# Substitutions in a minibinder against pollen Ole e 1 allergen/extensin

The target was pollen Ole e 1 allergen/extensin.

Target sequence: MTKMIKKGVLALAIIAASPHTLAQYANVEGTYSSPGGLFLQVIVLDIQKGDIAATTTVVQGACSGTVAGLGKVVGRKMTFTPFTKEENGEACTITVEFDKPFKHGKIKGESCMVYSGVACGWEGGTVTKGK

Starting binder: MSKEELEKVKEVLRLLDNEQYEEAKEAFKKLNLEGKKEAVVLQATIGGFDNFDSVIDFQYEMLKIYREDYEEEKKKQ

A model of the two together, with the target as the first chain:
């Protein structure tokens, strides 16, 4: 029983905690857009925990909608819900799947029709981070 | 939210509609946390794209100002 000595578990935990925890969500913050009238703005509230505030806007002709609220990023998936709940709109959730460098995001909404109406919405369109 | 605070939110929206962005920013700063949340759920005016970048930039500025209030509220705990 010469070298079973717990080293692998502690070493992996320390490595995973150090570099990602200190700066993990700094890159999600910013503004994102598409030529097709889809917009996202993200502010990080807690860089370690991934707490965020965000606004997304969709514009398609005469149809438009906006959802703004609080949420969380875990890994490359961000979710947020409205600050102010519309009557019967409490289930609205916006999900954004980012690529690894947080340069592109795919935005999907669930139960958010009250915020845009029936003619447009968040249906998986892609946004690209600006400056 | 009080009716008094709601009127302040409406004033922010009116100033934005008039393209008075600096005045709208100052009015937004005076809102309490609940009023700021309501104002951030701002529908962009889509009637033309001539000033759309300014509206999107203002939405981003509102979030940055909200973060300052969020941090102050955490200190009260």
């Amino acid at each position: 029983m010469t070298k079973m000595i717990k080293k692998g578990v502690l070493a992996l935990a320390i490595i995973a905690a150090s570099p990602h925890t200190l700066a993990q969500y700094a890159n999600v913050e910013g503004t994102y857009s598409s030529p097709g009238g889809l917009f996202l703005q993200v502010i990080v509230l807690d860089i370690q925990k991934g707490d965020i505030a965000a606004t997304t806007t969709v514009v398609q002709g005469a149809c438009s909608g906006t959802v703004a609220g609080l949420g969380k990023v875990v890994g490359r998936k961000m979710t947020f819900t409205p600050f102010t709940k519309e009557e019967n709109g409490e289930a609205c959730t916006i999900t954004v799947e980012f690529d690894k460098p947080f340069k592109h995001g795919k935005i999907k909404g669930e139960s958010c029709m009250v915020y845009s109406g029936v003619a447009c919405g968040w249906e998986g369109g892609t946004v690209t981070k600006g400056k | 939210m009080s009716k008094e605070e709601l009127e302040k939110v409406k004033e922010v929206l009116r100033l934005l509609d008039n393209e008075q962005y600096e005045e709208a920013k100052e009015a937004f700063k005076k809102l309490n946390l609940e009023g700021k949340k309501e104002a951030v759920v701002l529908q962009a005016t889509i009637g033309g794209f001539d000033n759309f970048d300014s509206v999107i930039d203002f939405q981003y500025e509102m979030l940055k100002i909200y973060r300052e209030d969020y941090e102050e509220e955490k200190k009260k705990q």

All structures and binding outcomes here are computational predictions, and none comes from an assay.

## F49L, F52L and Y66F

Owing to F49L, F52L and Y66F, the modelled complex strengthened, and this candidate replaced the starting design as the reference. L52 still lay against target F39 and V59, while L49 only grazed V59 and S64. F66 kept the tyrosine's contacts with target L70 and F83 and added A53. Shedding a hydroxyl may have suited that nonpolar patch, although the substitutions were not tested separately.

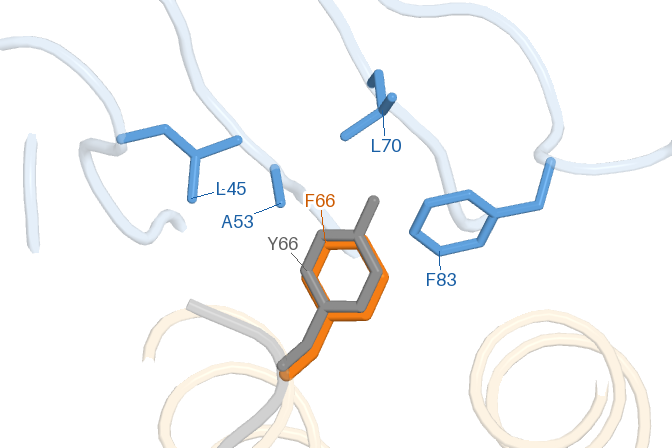
Y66F beside target L45, A53, L70 and F83, with the old side chain gray, the new one orange and target residues blue. The close-ups each come from a single predicted structure, whose polar contacts are dashed; the description keeps to bonds found in a majority of the models.

## V41A, A44Y and F66I

Binding-wise, the V41A, A44Y and F66I candidate was predicted to be improved, and it became the reference. The contacts did not explain why. A41 gave up target F83 and merely brushed T84, Y44 found no stable partner where alanine had met target T66, and I66 retained only target F83.

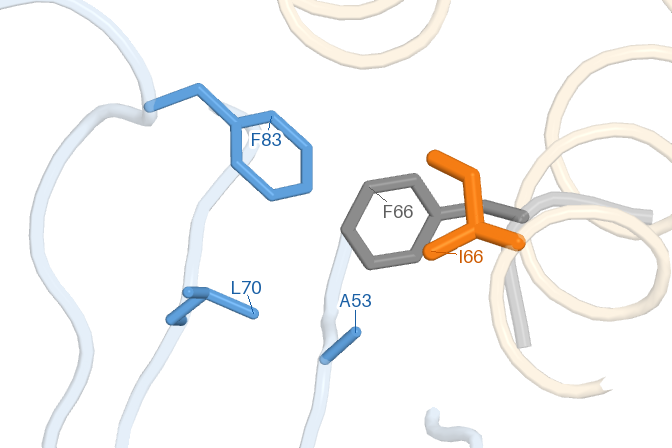
F66I with target A53, L70 and F83.

## Q43N, I46R and R67Y

With Q43N, I46R and R67Y, predicted affinity was far lower than the reference's, and no reliable binding arrangement emerged. Binder Q43 and I46 had made little or no contact. R67, however, had formed a salt bridge with target E29, hydrogen-bonded to the backbone of V44 and rested against I43 and L45. Tyrosine cannot supply that positive charge, making R67Y the likeliest culprit.

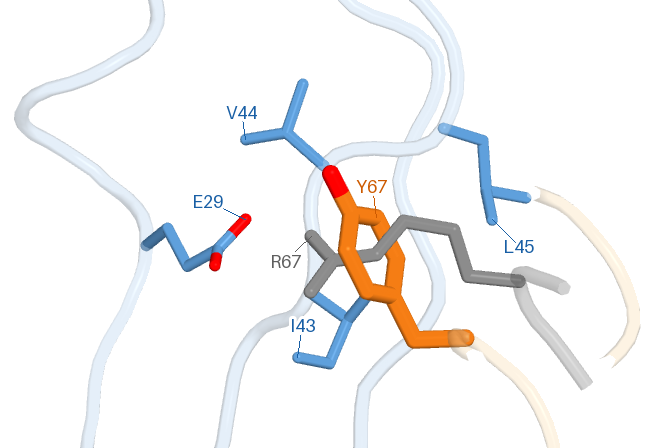
R67Y laid onto the earlier design's pose, with target E29, I43, V44 and L45.

## A41L, L63I and K64M

Judged against the reference, the A41L, L63I and K64M candidate's predicted hold was much looser, and it could not be placed with confidence. Binder L63 had sat against target Q41, I43, A53 and A54, with K64 also on I43. Isoleucine branches closer to the backbone than leucine and may have fitted this strand surface poorly, though either accompanying substitution could have contributed.

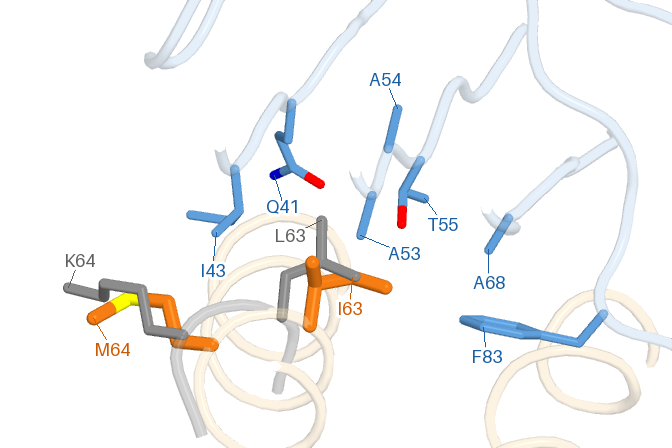
L63I and K64M with target Q41, I43, A53 and A54.

## Q43M, Q59H and Y70V

When Q43M, Q59H and Y70V were introduced, the computed verdict for binding was impairment. H59 stayed on target T55 but lacked glutamine's hydrogen bond to T57. V70, probably too short, lost tyrosine's contact with target L45, and M43 found no lasting partner. Binder L49 settled onto target V59, apparently without making up the difference.

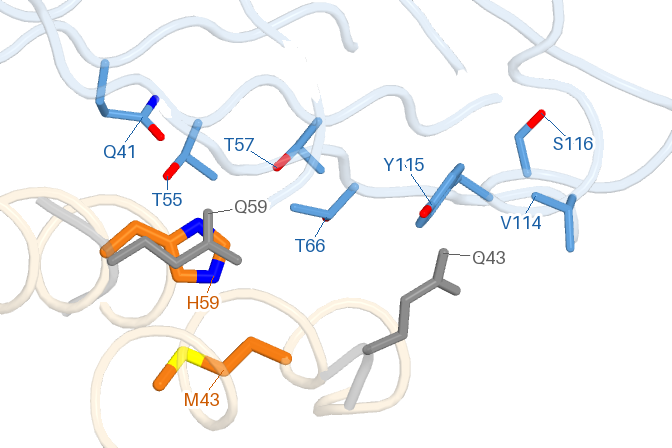
Q59H and Q43M with target Q41, T55, T57 and T66.

## Y60H, L63Q and Y70M

The Y60H, L63Q and Y70M candidate, set against the reference, was predicted to be a far weaker binder, with no dependable placement on the target. Binder Y60 had spanned target G30, T31, Q41 and I43, sharing the latter pair with L63. A smaller ring beside a polar amide plausibly undermined this closely fitted patch, while Y70M altered the residue covering target L45.

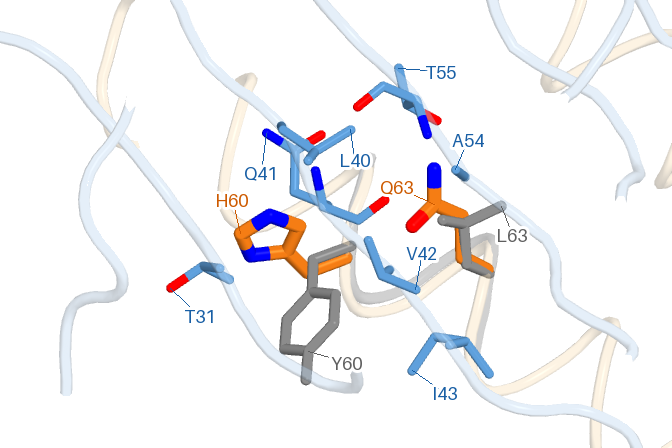
L63Q and Y60H laid onto the earlier design's pose, with target T31, Q41, I43 and A54.

## A41W, Q43M and L63W

Owing to A41W, Q43M and L63W, the modelled complex weakened sharply. W41 reached target A68, F83, T84, E86 and Y115, while M43 stayed unengaged. W63 kept target I43 and A53, added F83 and hydrogen-bonded to T55, but left Q41 and A54.

Elsewhere, binder V40 lost target F83, K64 lost I43, and Q59 lost its hydrogen bond to T57. The bulky indoles may have made their new contacts at their neighbours' expense.

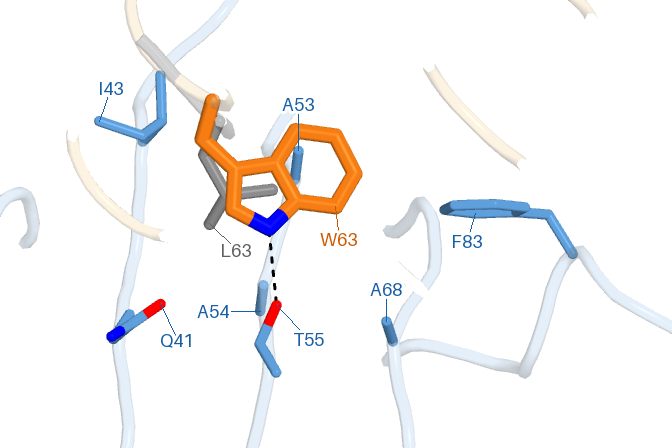
L63W with target Q41, I43, A53, A54, T55 and F83.

## Q43K, L52I and R67Y

Binding-wise, the Q43K, L52I and R67Y candidate was predicted to be severely impaired, and its position on the target was unresolved. L52I reshaped the side chain lying on target F39 and V59, and Q43K put a charge near target T66. Still, a second collapse with R67Y, in different company, reinforced the suspicion that arginine's pairing with target E29 mattered.

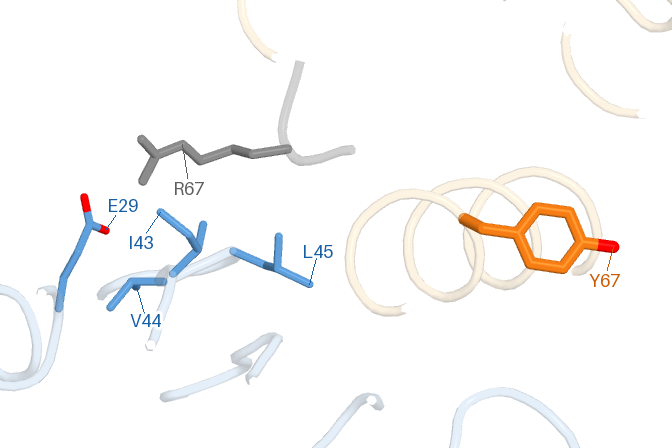
R67Y superposed on the earlier design's pose, with target E29, I43, V44 and L45.

## Q59N, Y60Q and R67M

With Q59N, Y60Q and R67M, affinity was expected to be far below the reference's, and no convincing complex formed. Q59N shortened the side chain that had reached target T57, and Y60Q removed the ring over target Q41 and I43. Methionine could mimic the nonpolar stalk of binder R67, but neither its salt bridge nor its hydrogen-bond donors.

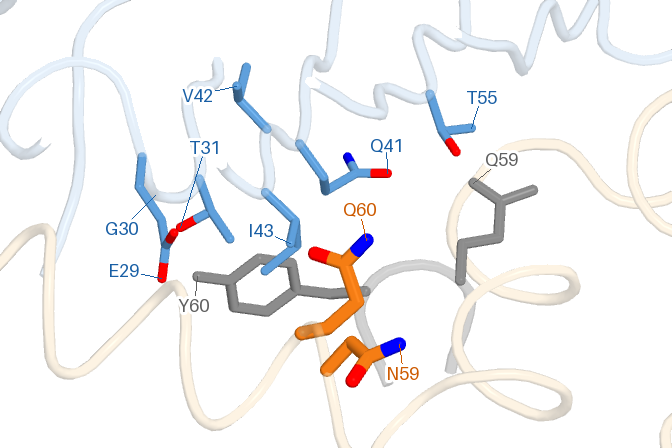
Y60Q and Q59N laid onto the earlier design's pose, with target G30, T31, Q41, I43 and T55.

## N32T and Q59N

Judged against the reference, the N32T and Q59N candidate's predicted hold was firmer, and both substitutions were carried forward. Binder position 32, in a loop, had no persistent target contact before or after. N59 remained on target T55 without the hydrogen bond to T57, so that bond seemed dispensable.

The gains lay along the binder's third helix, where E38 nestled against target T84, V40 against A68 and Y44 against E86, perhaps through a subtle reseating. The result also pointed to Y60Q or R67M as the previous candidate's problem.

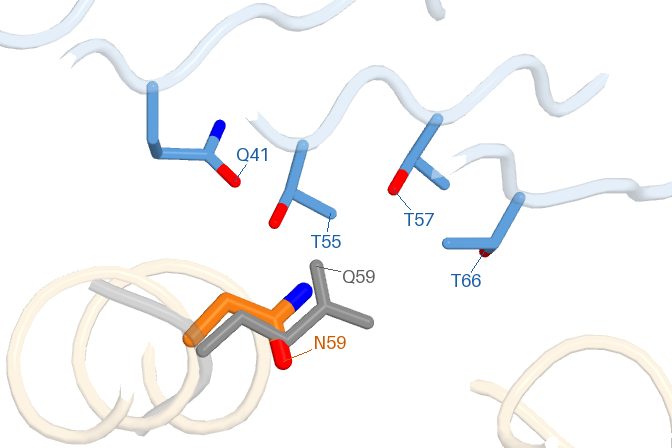
Q59N with target Q41, T55, T57 and T66.

## Q43L and I56L

When Q43L and I56L were introduced, the computed verdict was weaker binding. L43 remained out of steady contact. L56 preserved isoleucine's contacts with target F39 and Q41 and added a backbone hydrogen bond to Q41, while binder N59 gained hydrogen bonds to target Q41 and T55. However, binder V40 left target A68, and Y44 left E86 and Y115. Those losses seemingly outweighed the polar gains.

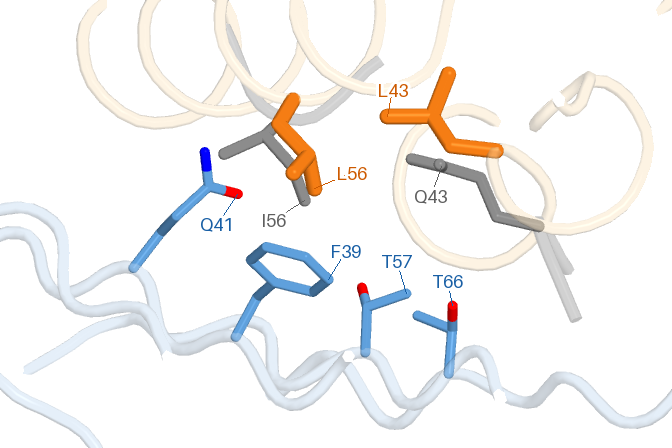
I56L and Q43L with target F39, Q41, T57 and T66.

## L49F, Y60F and R67A

The L49F, Y60F and R67A candidate, set against the reference, was a much weaker binder in the model, and it sat differently on the target. F60 retained only target Q41, while A67 and F49 made no stable contact. Binder E38 and V40 also lost target T84 and A68, respectively. With the arginine truncated at the same time, the importance of tyrosine's hydroxyl remained unknown.

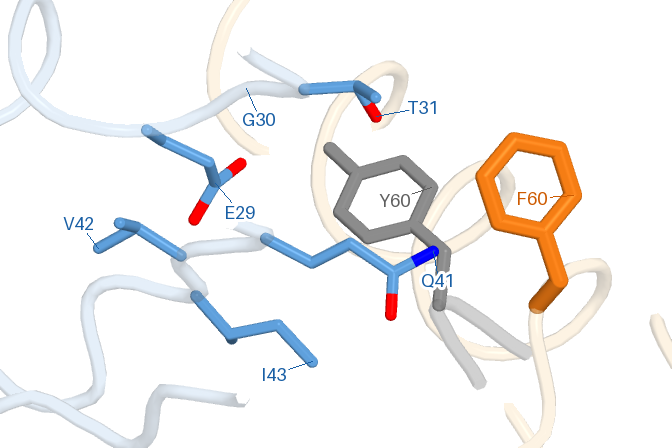
Y60F with target G30, T31, Q41 and I43.

## K37Y, L42M and N59L

Owing to K37Y, L42M and N59L, the predicted complex weakened. Y37 lay on target F83 as lysine had, and M42 lost leucine's glancing contact with target E86. L59 only skimmed target Q41, T55 and T57, polar residues that may suit asparagine better. Binder Y44 also lost target Y115 and E86, including a hydrogen bond to the latter.

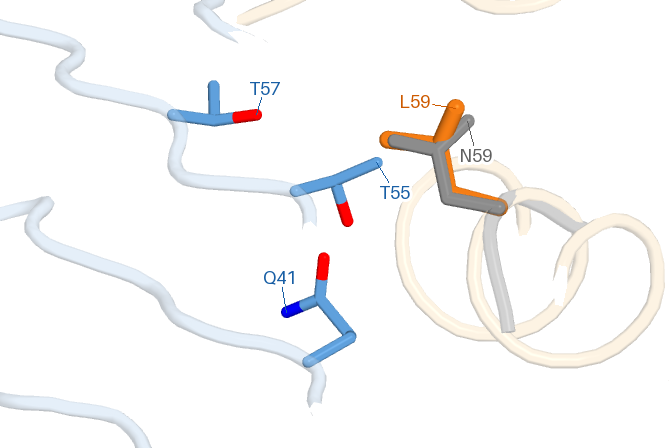
N59L with target Q41, T55 and T57.

## L49Q, Y60S and L63F

Binding-wise, the L49Q, Y60S and L63F candidate was predicted to be greatly impaired. Q49 settled on target S64, and S60 hydrogen-bonded to target Q41, but the tyrosine's broad coverage was gone. F63 exchanged target Q41 for T55. Despite some gains elsewhere, binder K64 lost target I43, I66 lost F83, and R67 lost its bond to the V44 backbone, suggesting a disturbance along the fourth helix.

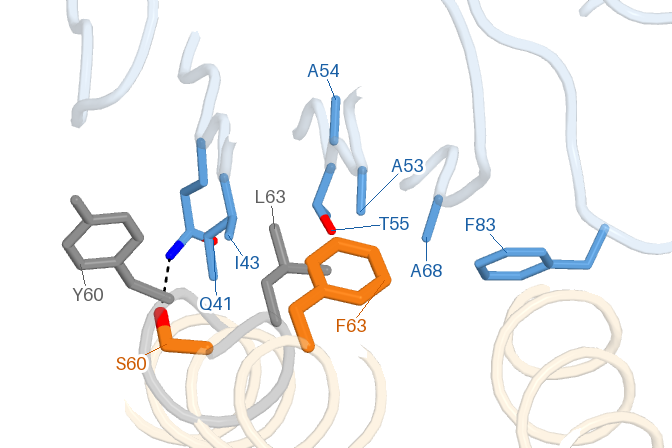
L63F and Y60S with target Q41, I43, A53, A54 and T55.

## K37G, E38P and Y60L

With K37G, E38P and Y60L, computed affinity was far lower than the reference's, and the binder shifted. L60 held only target I43. G37 lost target F83, and P38 met F83 in place of glutamate's hydrogen bond to T84. Binder V40 and Y44 lost contacts too. Glycine and proline both tend to destabilize helices, which may have compounded the loss of the ring.

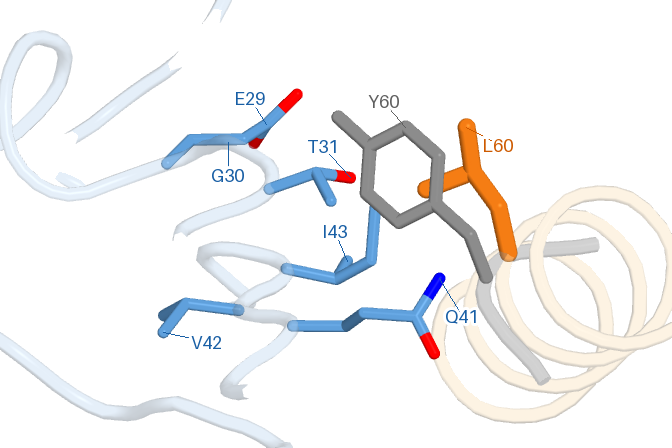
Y60L with target G30, T31, Q41 and I43.

## E38K, V40M and A41Y

Judged against the reference, the E38K, V40M and A41Y candidate's predicted hold was firmer, and it became the new reference. Where alanine had only grazed target F83 and T84, Y41 lay against P82, T84 and Y115 and hydrogen-bonded to Y115. M40 kept valine's contacts with target A68 and F83.

K38 gave up the hydrogen bond to target T84, binder Y44 lost target E86, and L63 lost F83. Y41 was the most plausible source of the gain, though it was never tested alone.

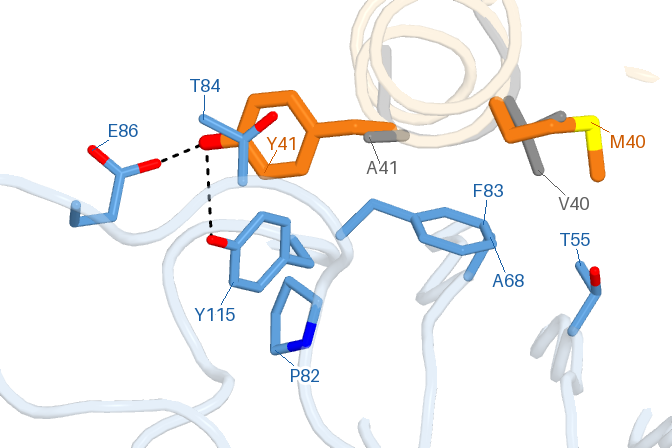
A41Y and V40M with target A68, P82, F83, T84 and Y115.

## What the predictions favored

That last candidate was the best overall, with a confidently modelled interface and far better predicted binding than the start. It carried N32T, E38K, V40M, V41Y, A44Y, F49L, F52L, Q59N and Y66I.

Final binder: MSKEELEKVKEVLRLLDNEQYEEAKEAFKKLTLEGKKKAMYLQYTIGGLDNLDSVIDFNYEMLKIIREDYEEEKKKQ

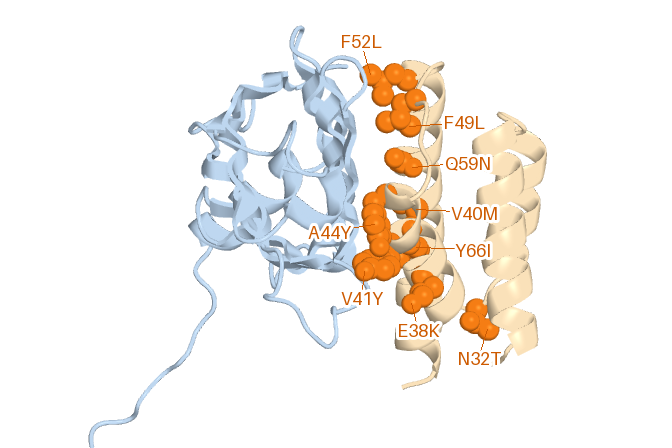
The whole final complex, with the target pale blue, the binder pale orange and side chains that differ from the start as orange spheres.

The predictions favored a fourth helix built around binder Y60, L63 and R67: a broad ring over target G30, T31, Q41 and I43, a leucine fitted against Q41, I43, A53 and A54, and a long cation reaching E29 and the V44 backbone. Every candidate altering any of these fared far worse, although always with other substitutions present.

Around that core, the favored design placed aliphatic L52 and I56 on target F39, a small polar N59 on T55, and aromatic Y70 on L45 and L70. Binder K37, M40 and I66 covered target F83 with the nonpolar parts of their side chains, while Y41 and Y44 met target Y115.

The predictions argued against removing the charge at binder position 67, replacing the tyrosine at 60, changing the size or shape of 63, or putting glycine and proline in the third helix. No candidate altering binder position 43 improved. Extra bulk or hydrogen bonds were not enough where the surrounding fit was lost.